Our target is human ENPP4, a nucleotide-cleaving enzyme of the ectonucleotide pyrophosphatase/phosphodiesterase family, and our binder is a nanobody. Every structure and binding effect I'll describe was computed, and none was measured.

Here is the target: LPPKLLLVSFDGFRADYLKNYEFPHLQNFIKEGVLVEHVKNVFITKTFPNHYSIVTGLYEESHGIVANSMYDAVTKKHFSDSNDKDPFWWNEAVPIWVTNQLQENRSSAAAMWPGTDVPIHDTISSYFMNYNSSVSFEERLNNITMWLNNSNPPVTFATLYWEEPDASGHKYGPEDKENMSRVLKKIDDLIGDLVQRLKMLGLWENLNVIITSDHGMTQCSQDRLINLDSCIDHSYYTLIDLSPVAAILPKINRTEVYNKLKNCSPHMNVYLKEDIPNRFYYQHNDRIQPIILVADEGWTIVLNESSQKLGDHGYDNSLPSMHPFLAAHGPAFHKGYKHSTINIVDIYPMMCHILGLKPHPNNGTFGHTKCLLVDQWCI

And here is the starting nanobody: EVQLVESGGGVVQPGRSLRLSCAASGFTFSRYDMHWVRQAPGKGLEWIGNIYHSGSTYYNPSLKSLVTISRDDSTNTLYLQMNSLRAEDTAIYYCARDYWGEARTSFFDYWGKGTLVTVSS

In silico complex, binder last:
Amino acid sequence: LPPKLLLVSFDGFRADYLKNYEFPHLQNFIKEGVLVEHVKNVFITKTFPNHYSIVTGLYEESHGIVANSMYDAVTKKHFSDSNDKDPFWWNEAVPIWVTNQLQENRSSAAAMWPGTDVPIHDTISSYFMNYNSSVSFEERLNNITMWLNNSNPPVTFATLYWEEPDASGHKYGPEDKENMSRVLKKIDDLIGDLVQRLKMLGLWENLNVIITSDHGMTQCSQDRLINLDSCIDHSYYTLIDLSPVAAILPKINRTEVYNKLKNCSPHMNVYLKEDIPNRFYYQHNDRIQPIILVADEGWTIVLNESSQKLGDHGYDNSLPSMHPFLAAHGPAFHKGYKHSTINIVDIYPMMCHILGLKPHPNNGTFGHTKCLLVDQWCI
Amino acid sequence: EVQLVESGGGVVQPGRSLRLSCAASGFTFSRYDMHWVRQAPGKGLEWIGNIYHSGSTYYNPSLKSLVTISRDDSTNTLYLQMNSLRAEDTAIYYCARDYWGEARTSFFDYWGKGTLVTVSS
Repeated sequence: LPPKLLLVSFDGFRADYLKNYEFPHLQNFIKEGVLVEHVKNVFITKTFPNHYSIVTGLYEESHGIVANSMYDAVTKKHFSDSNDKDPFWWNEAVPIWVTNQLQENRSSAAAMWPGTDVPIHDTISSYFMNYNSSVSFEERLNNITMWLNNSNPPVTFATLYWEEPDASGHKYGPEDKENMSRVLKKIDDLIGDLVQRLKMLGLWENLNVIITSDHGMTQCSQDRLINLDSCIDHSYYTLIDLSPVAAILPKINRTEVYNKLKNCSPHMNVYLKEDIPNRFYYQHNDRIQPIILVADEGWTIVLNESSQKLGDHGYDNSLPSMHPFLAAHGPAFHKGYKHSTINIVDIYPMMCHILGLKPHPNNGTFGHTKCLLVDQWCI
Repeated sequence: EVQLVESGGGVVQPGRSLRLSCAASGFTFSRYDMHWVRQAPGKGLEWIGNIYHSGSTYYNPSLKSLVTISRDDSTNTLYLQMNSLRAEDTAIYYCARDYWGEARTSFFDYWGKGTLVTVSS
């Protein structure tokens, strides 16, 4: 029988929530499987870029989903959460579900994972849901498990996406112990439901399951605002994205715009595109704007107004607060093994190995994850 | 305080046109992308389309030939023009402000209270 893999993302699940809150169901999952305590994600530490990095093994500059909000000056196309279905944006890479279902006698299924309702290289996931945030976790899980039981051709790779704890992290902030405890308890119950459903359907023993996330969350404050309008007249540029990484398309000479911004705040770094730090791997794509502004952790760039966010993400990917975790269980994985750190791009070649797929060229390193796998010599 | 107030709803005969307005206050309207969303009786929310602060528009493919979204930044007003109305277009219509750089994990950050459109002969 071909190996099967379910990849699950709980958006905005900060790695240290595992230490700071109780997760009886997730801890049981980990005890019988593996844990990676920190996953170093890609910059910028936003939802669409990191979900695509997981499934392509590529840095954002290489896969082309460089932010949640993008603009292409040549085609004049816009990308956003409400306008994410044009294949133009996604076609700079080949995600694993496309590679998987192009194999003989294999199909892929998806419940809401970013990009899975888009035909990428003229190929859409064999079974999928159009994105709709009002669809319950239970309904998403029902569809995924129904499709995993489909025998012709068998679903060998499936994805499942859930919006929490990211939504609540923005609303309350990660330091709100009362509200975050309640939210994270609900998420743990959903993980319990997932495992129970897989056991009841006879899938649990032969299905590899990865539970991970795209990024963490840091605390914001009305005391930490950067008012962009106090530094530069808005007529001098087009704003493509705002906070915590602003994307600036100059309407006048780029050097003039840069000079107006460079001393705007000691809590914000201003980069010409060619000066973006090499460690971000965030330079070599036309979708990255000529000037970016990167706020310090916990600071919010605003347009002369207060901020509604009590928590945010998108900051420097070296920050532990931006890092998610990864847990996995199944026949491919060791039992009771803990690992400290991998890069988020490393997940792709590991998944390709588990599924017996030849990976496309990517930025991941298989060696970083081979200690998680029973069929690999760890040293 | 951010406020969005829809107007222009009411009872209209099939085949007719209707223009809805959304008055915005409490923020720099010209800097934000805006959306129209509707909810038919007993149904979930249906996205109609958006307009970027640049003026570019995108529409739900099923509605593209029937609707036009525009904005007037000098009056802080968002518009929805609907043509050739049908009974199934009966719904509460909402305007909403886009959440900068956010994806998947929050609704639009501010919504109006909605305006009811009833298409009935």

I'll number each chain sequentially, without an antibody numbering scheme. The site on the target included a pocket lined by F48, Y131 and Y161, a stretch from H78 to D84, and a strand from Y237 to D241. The nanobody's CDR3 reached into the pocket, CDR2 lay along the target's H78, and CDR1 sat by the target's H234. We'll compare each mutant with its parent, the best design up to that point.

## Mutant 1: Y99F

With Y99F in CDR3, predicted affinity was about the same. Either ring rested against the target's K309, suggesting that the hydroxyl added little. The parent stayed.

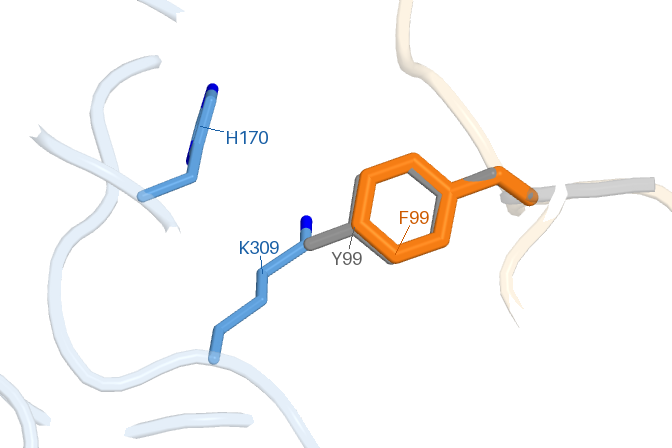
Y99F near the target's H170 and K309, with the old side chain gray, the new one orange and target residues blue. Here and below, any dashes link polar atoms that lie close in one sampled model; the discussion ignores those that don't recur across predictions.

## Mutant 2: N50Q

Carrying N50Q in CDR2, the binder was predicted to attach slightly more firmly. Asparagine had only grazed the target's S82, whereas glutamine hydrogen-bonded to both S80 and S82, probably thanks to its longer reach. This became the parent.

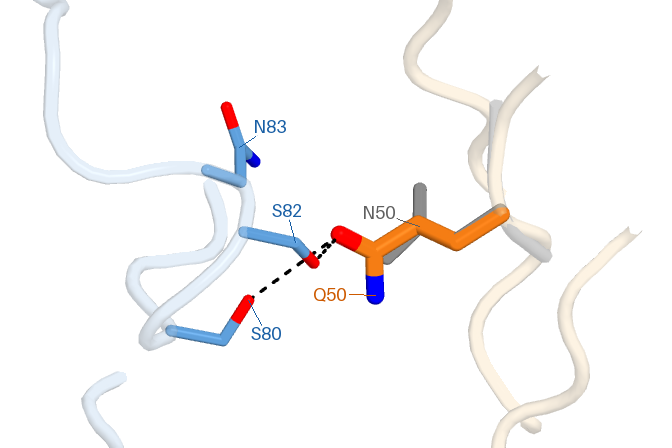
N50Q beside the target's S80, S82 and N83.

## Mutant 3: D33A

D33A, in CDR1, gave a slightly better predicted binder. Neither side chain made a lasting contact, and hydrogen bonds to the target's S80 and N83 were lost elsewhere, so the contacts don't explain the gain. The alanine was carried forward.

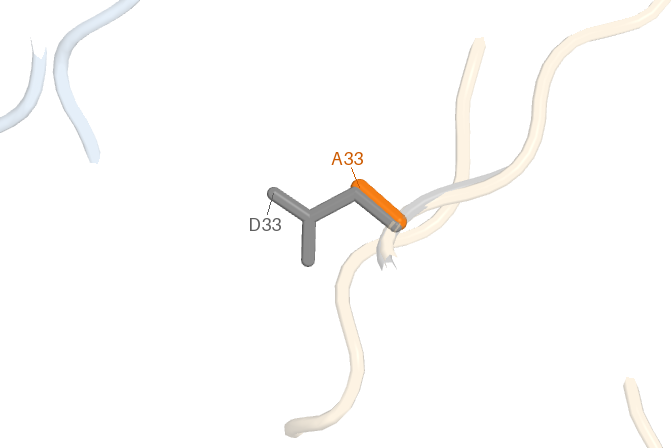
D33A, with no target residue close enough to draw.

## Mutant 4: Q50N and S106A

With Q50N and S106A, the complex was expected to be about as stable as before. This time asparagine managed the same hydrogen bond to the target's S82 as glutamine. In CDR3, alanine gave up only a glancing contact with the target's S133. Neither mutation was kept.

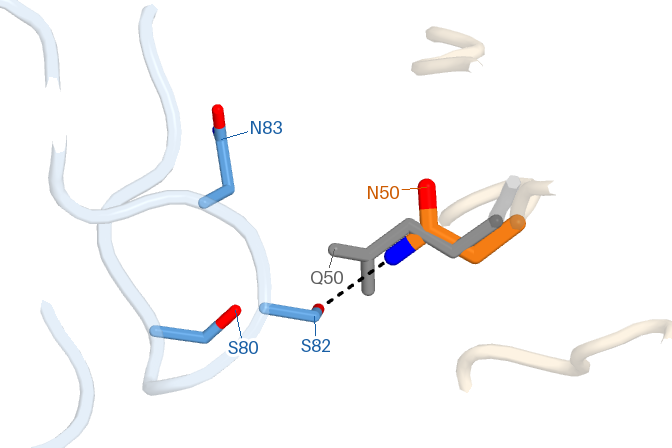
Q50N beside the target's S80, S82 and N83.

## Mutant 5: Q50N and T105E

For Q50N with T105E, the prediction was slightly improved binding. Asparagine again held the target's S82. In CDR3, threonine had lacked a steady partner, while glutamate leaned on the target's A167, though close to the like-charged E163. The packing may have outweighed the repulsion, but we can't credit either mutation alone. Both entered the parent.

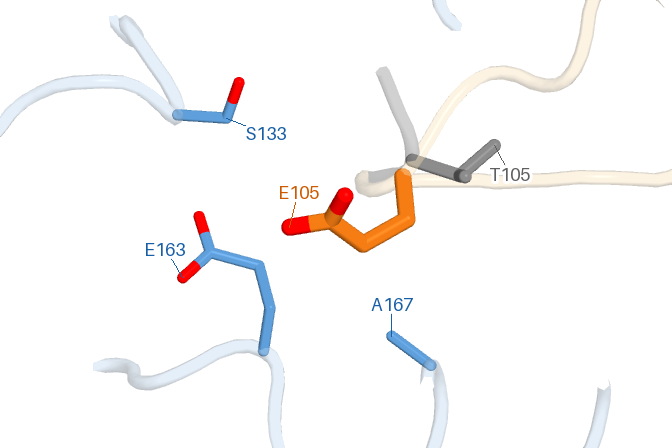
T105E near the target's S133, E163 and A167.

## Mutant 6: S30H, S54T, G55D, D98H and E105T

The mutant combining S30H, S54T, G55D, D98H and E105T beat its parent on predicted affinity. In CDR1, H30 found a new contact with the target's H234. In CDR2, T54 kept serine's hydrogen bond to the target's H78 and, with its extra methyl group, also nestled against Y71 and H78.

The restored T105 touched the target's E163 and A167 without the charge repulsion. H98 merely brushed the target's S80 and S82, and D55 had no stable partner. Any of these could have contributed, and all went forward.

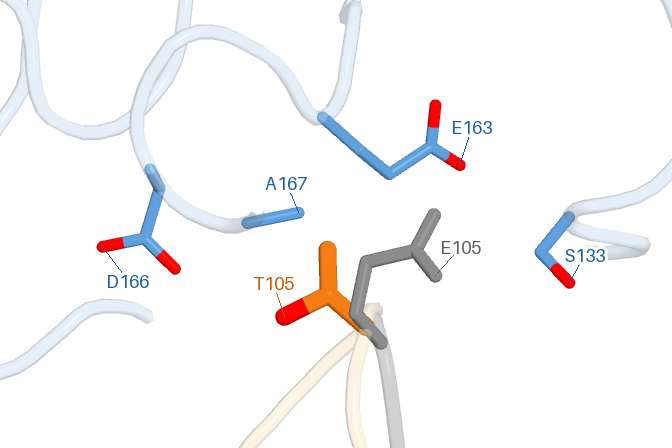
E105T among the target's S133, E163, D166 and A167.

## Mutant 7: H53Y

With H53Y in CDR2, predicted affinity decreased slightly. Tyrosine kept histidine's hydrogen bond to the target's L239 backbone and added packing against H78 and T238. But contacts shifted elsewhere, and the loss of hydrogen bonds to the target's E305 and N83 may have tipped the balance. The parent stood.

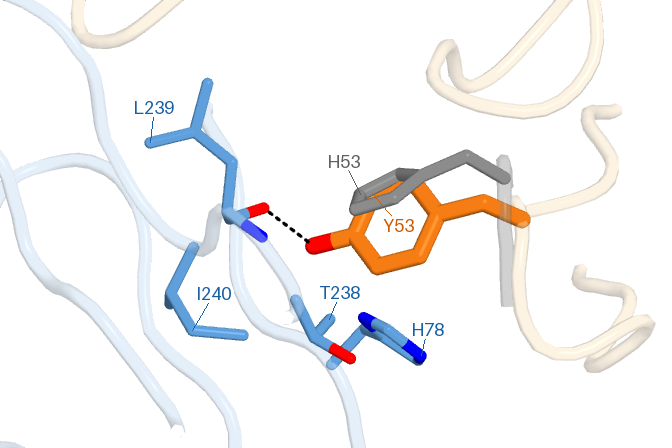
H53Y beside the target's H78, T238, L239 and I240.

## Mutant 8: H30S and H53P

Carrying H30S and H53P, the binder was modelled to hold on about equally firmly. Serine let go of the target's H234, and proline, which cannot donate a hydrogen bond, lost the link to the target's L239. New packing by the binder's W47 and W100 may have compensated. The parent was unchanged.

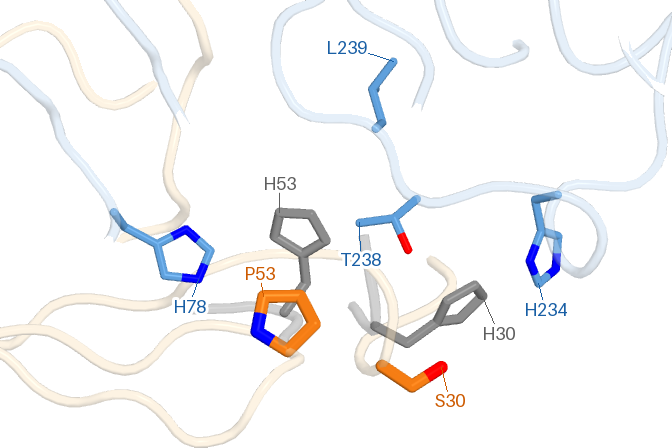
H53P and H30S with the target's H78, H234, T238 and L239.

## Mutant 9: T28D and H30S

T28D with H30S brought no real change in predicted binding. Threonine had made no steady contact, histidine had rested on the target's H234, and both replacements just skimmed that residue. This edge of CDR1 seemed tolerant, and the parent remained.

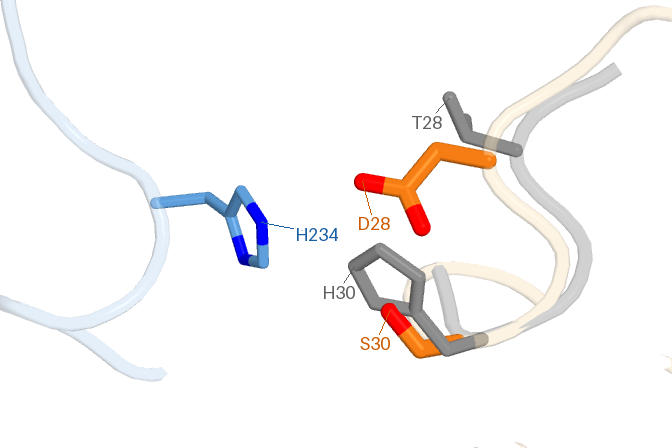
H30S and T28D near the target's H234.

## Mutant 10: R104L

Once the binder acquired R104L in CDR3, the complex was predicted to be less stable. Think about what arginine had been doing. It lay against the target's aromatic F48, Y131 and Y161 while forming salt bridges with D81 and D84. Leucine, shorter and uncharged, settled against the target's A167 and H170 instead. The pocket apparently suited a long, positive side chain, and arginine stayed.

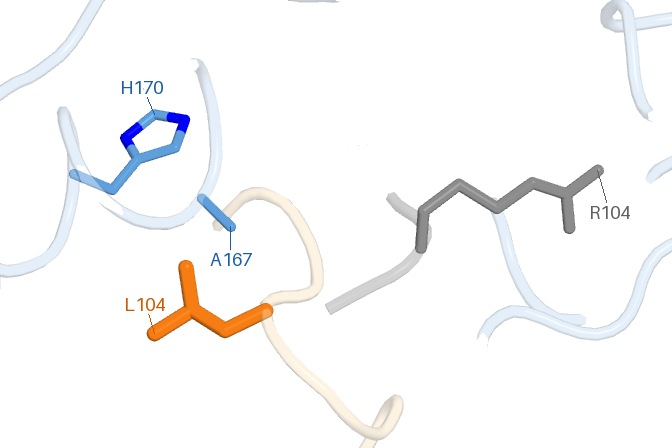
R104L near the target's A167 and H170, with the old binder laid onto the new pose.

## Mutant 11: H53Y and T54D

For H53Y with T54D, computed binding improved slightly. Tyrosine traded histidine's bond to the target's L239 backbone for packing against H78 and T238. Aspartate kept threonine's contacts with the target's H78 but lost Y71.

Remember that H53Y alone had slightly hurt this same parent, so T54D made the difference alongside tyrosine. Its charge might suit the target's K76 and K77, although no salt bridge appeared. The pair was carried forward.

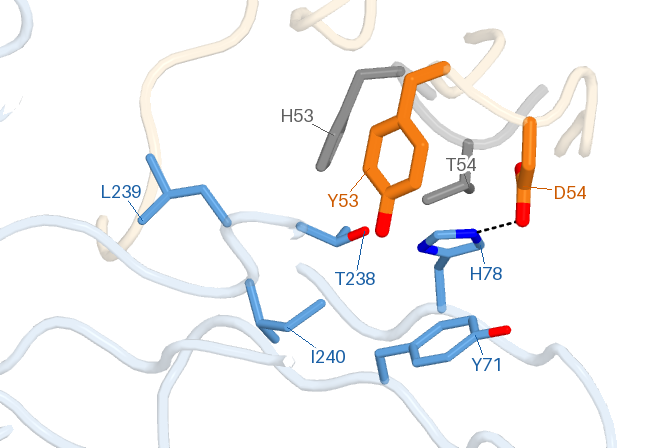
H53Y and T54D with the target's Y71, H78, T238, L239 and I240.

## Mutant 12: S56E and Y99I

The mutant with S56E and Y99I roughly tied its parent on predicted affinity. In CDR2, glutamate pressed against the target's K76 and H78, which serine had hardly reached. Isoleucine, meanwhile, lost tyrosine's contact with the target's K309. The effects may have cancelled or both been small, and the parent stayed.

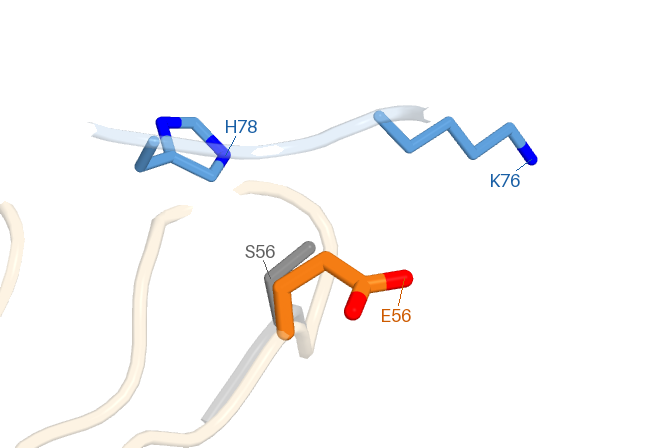
S56E beside the target's K76 and H78.

## Mutant 13: G101D

With G101D in CDR3, predicted affinity decreased. Glycine's backbone had hydrogen-bonded to the target's K46 and N68. Aspartate lost the N68 bond and put its negative charge near the target's D241 and D312. Those costs presumably outweighed its new salt bridge with K309 and contacts with S243 on the target. Glycine was retained.

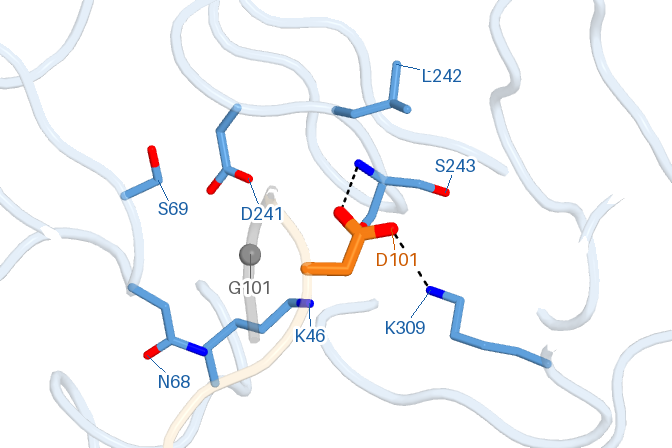
G101D among the target's K46, N68, D241, S243 and K309.

## Mutant 14: F107S

Carrying F107S in CDR3, the binder was expected to attach about as firmly as before. Phenylalanine had scarcely met the target's Q308, while serine hydrogen-bonded to the target's D81. That bond brought no evident advantage here, and the parent was kept.

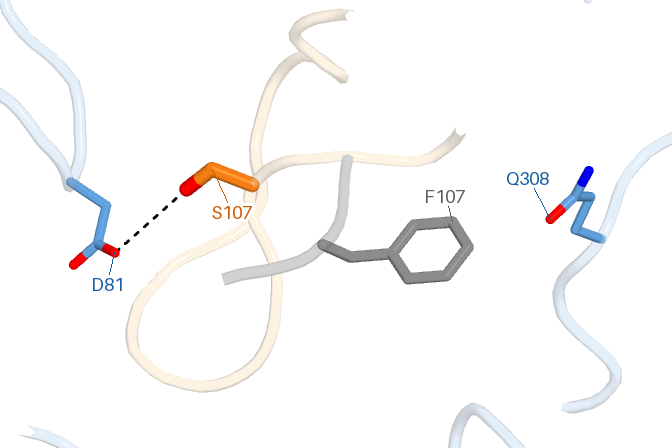
F107S with the target's D81 and Q308.

## Mutant 15: H30S, Y99I and F107S

H30S, Y99I and F107S together made a better predicted binder. S107 again bonded to the target's D81, while the other two mutations gave up a faint contact with the target's H234 and the packing against its K309. Each had appeared earlier in mutants that tied, so the benefit may depend on the combination, though the contacts don't show why. All were kept.

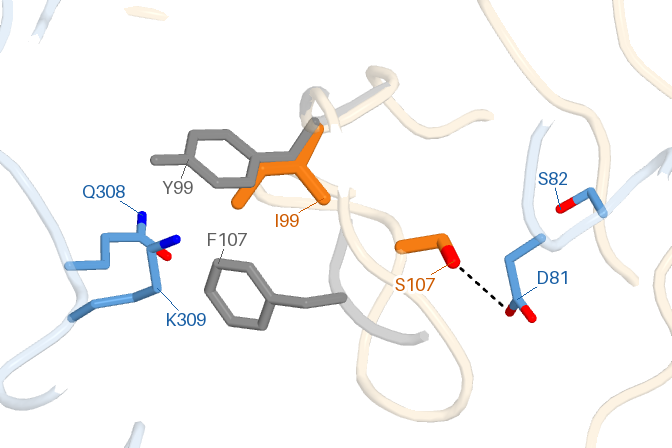
F107S and Y99I near the target's D81, S82, Q308 and K309.

## What this target wants

That last mutant was the best overall, with a confidently modelled interface and far better predicted binding than the start. It carried D33A, H53Y, S54D, G55D, D98H, Y99I and F107S.

Here is its sequence: EVQLVESGGGVVQPGRSLRLSCAASGFTFSRYAMHWVRQAPGKGLEWIGNIYYDDSTYYNPSLKSLVTISRDDSTNTLYLQMNSLRAEDTAIYYCARHIWGEARTSSFDYWGKGTLVTVSS

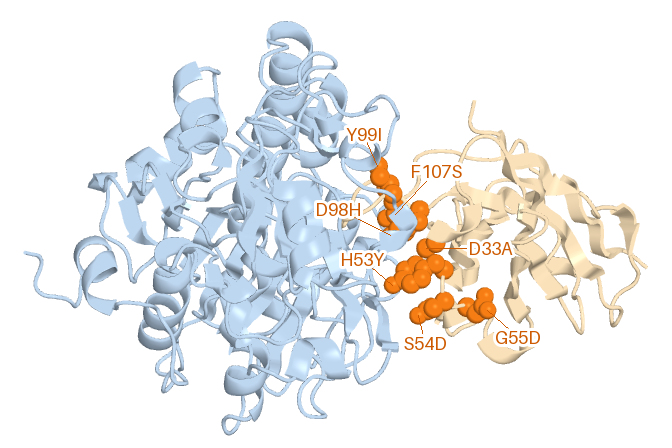
The whole final complex, with the target pale blue, the binder pale orange and side chains that differ from the start as orange spheres.

So what should you take away? In CDR3, the predictions favored a long, positive arginine at 104, reaching both aromatic and acidic partners, and glycine at 101, bonding through its backbone. Around them, W100 and A103 supplied packing, while R97, E102 and CDR1's R31 made salt bridges, though none of those was varied.

In CDR2, the predictions favored aromatic and hydrogen-bonding side chains around the target's H78, with Y53 paired with D54 between the original Y52 and Y58. They also favored a small, polar serine at 107 when accompanied by S30 and I99 and, slightly, alanine over aspartate at 33.

They argued against leucine at 104, an acid at 101 facing the target's aspartates and, more mildly, Y53 without D54. And because extra contacts did not reliably improve predicted binding, judge each mutation together with the rest of its design.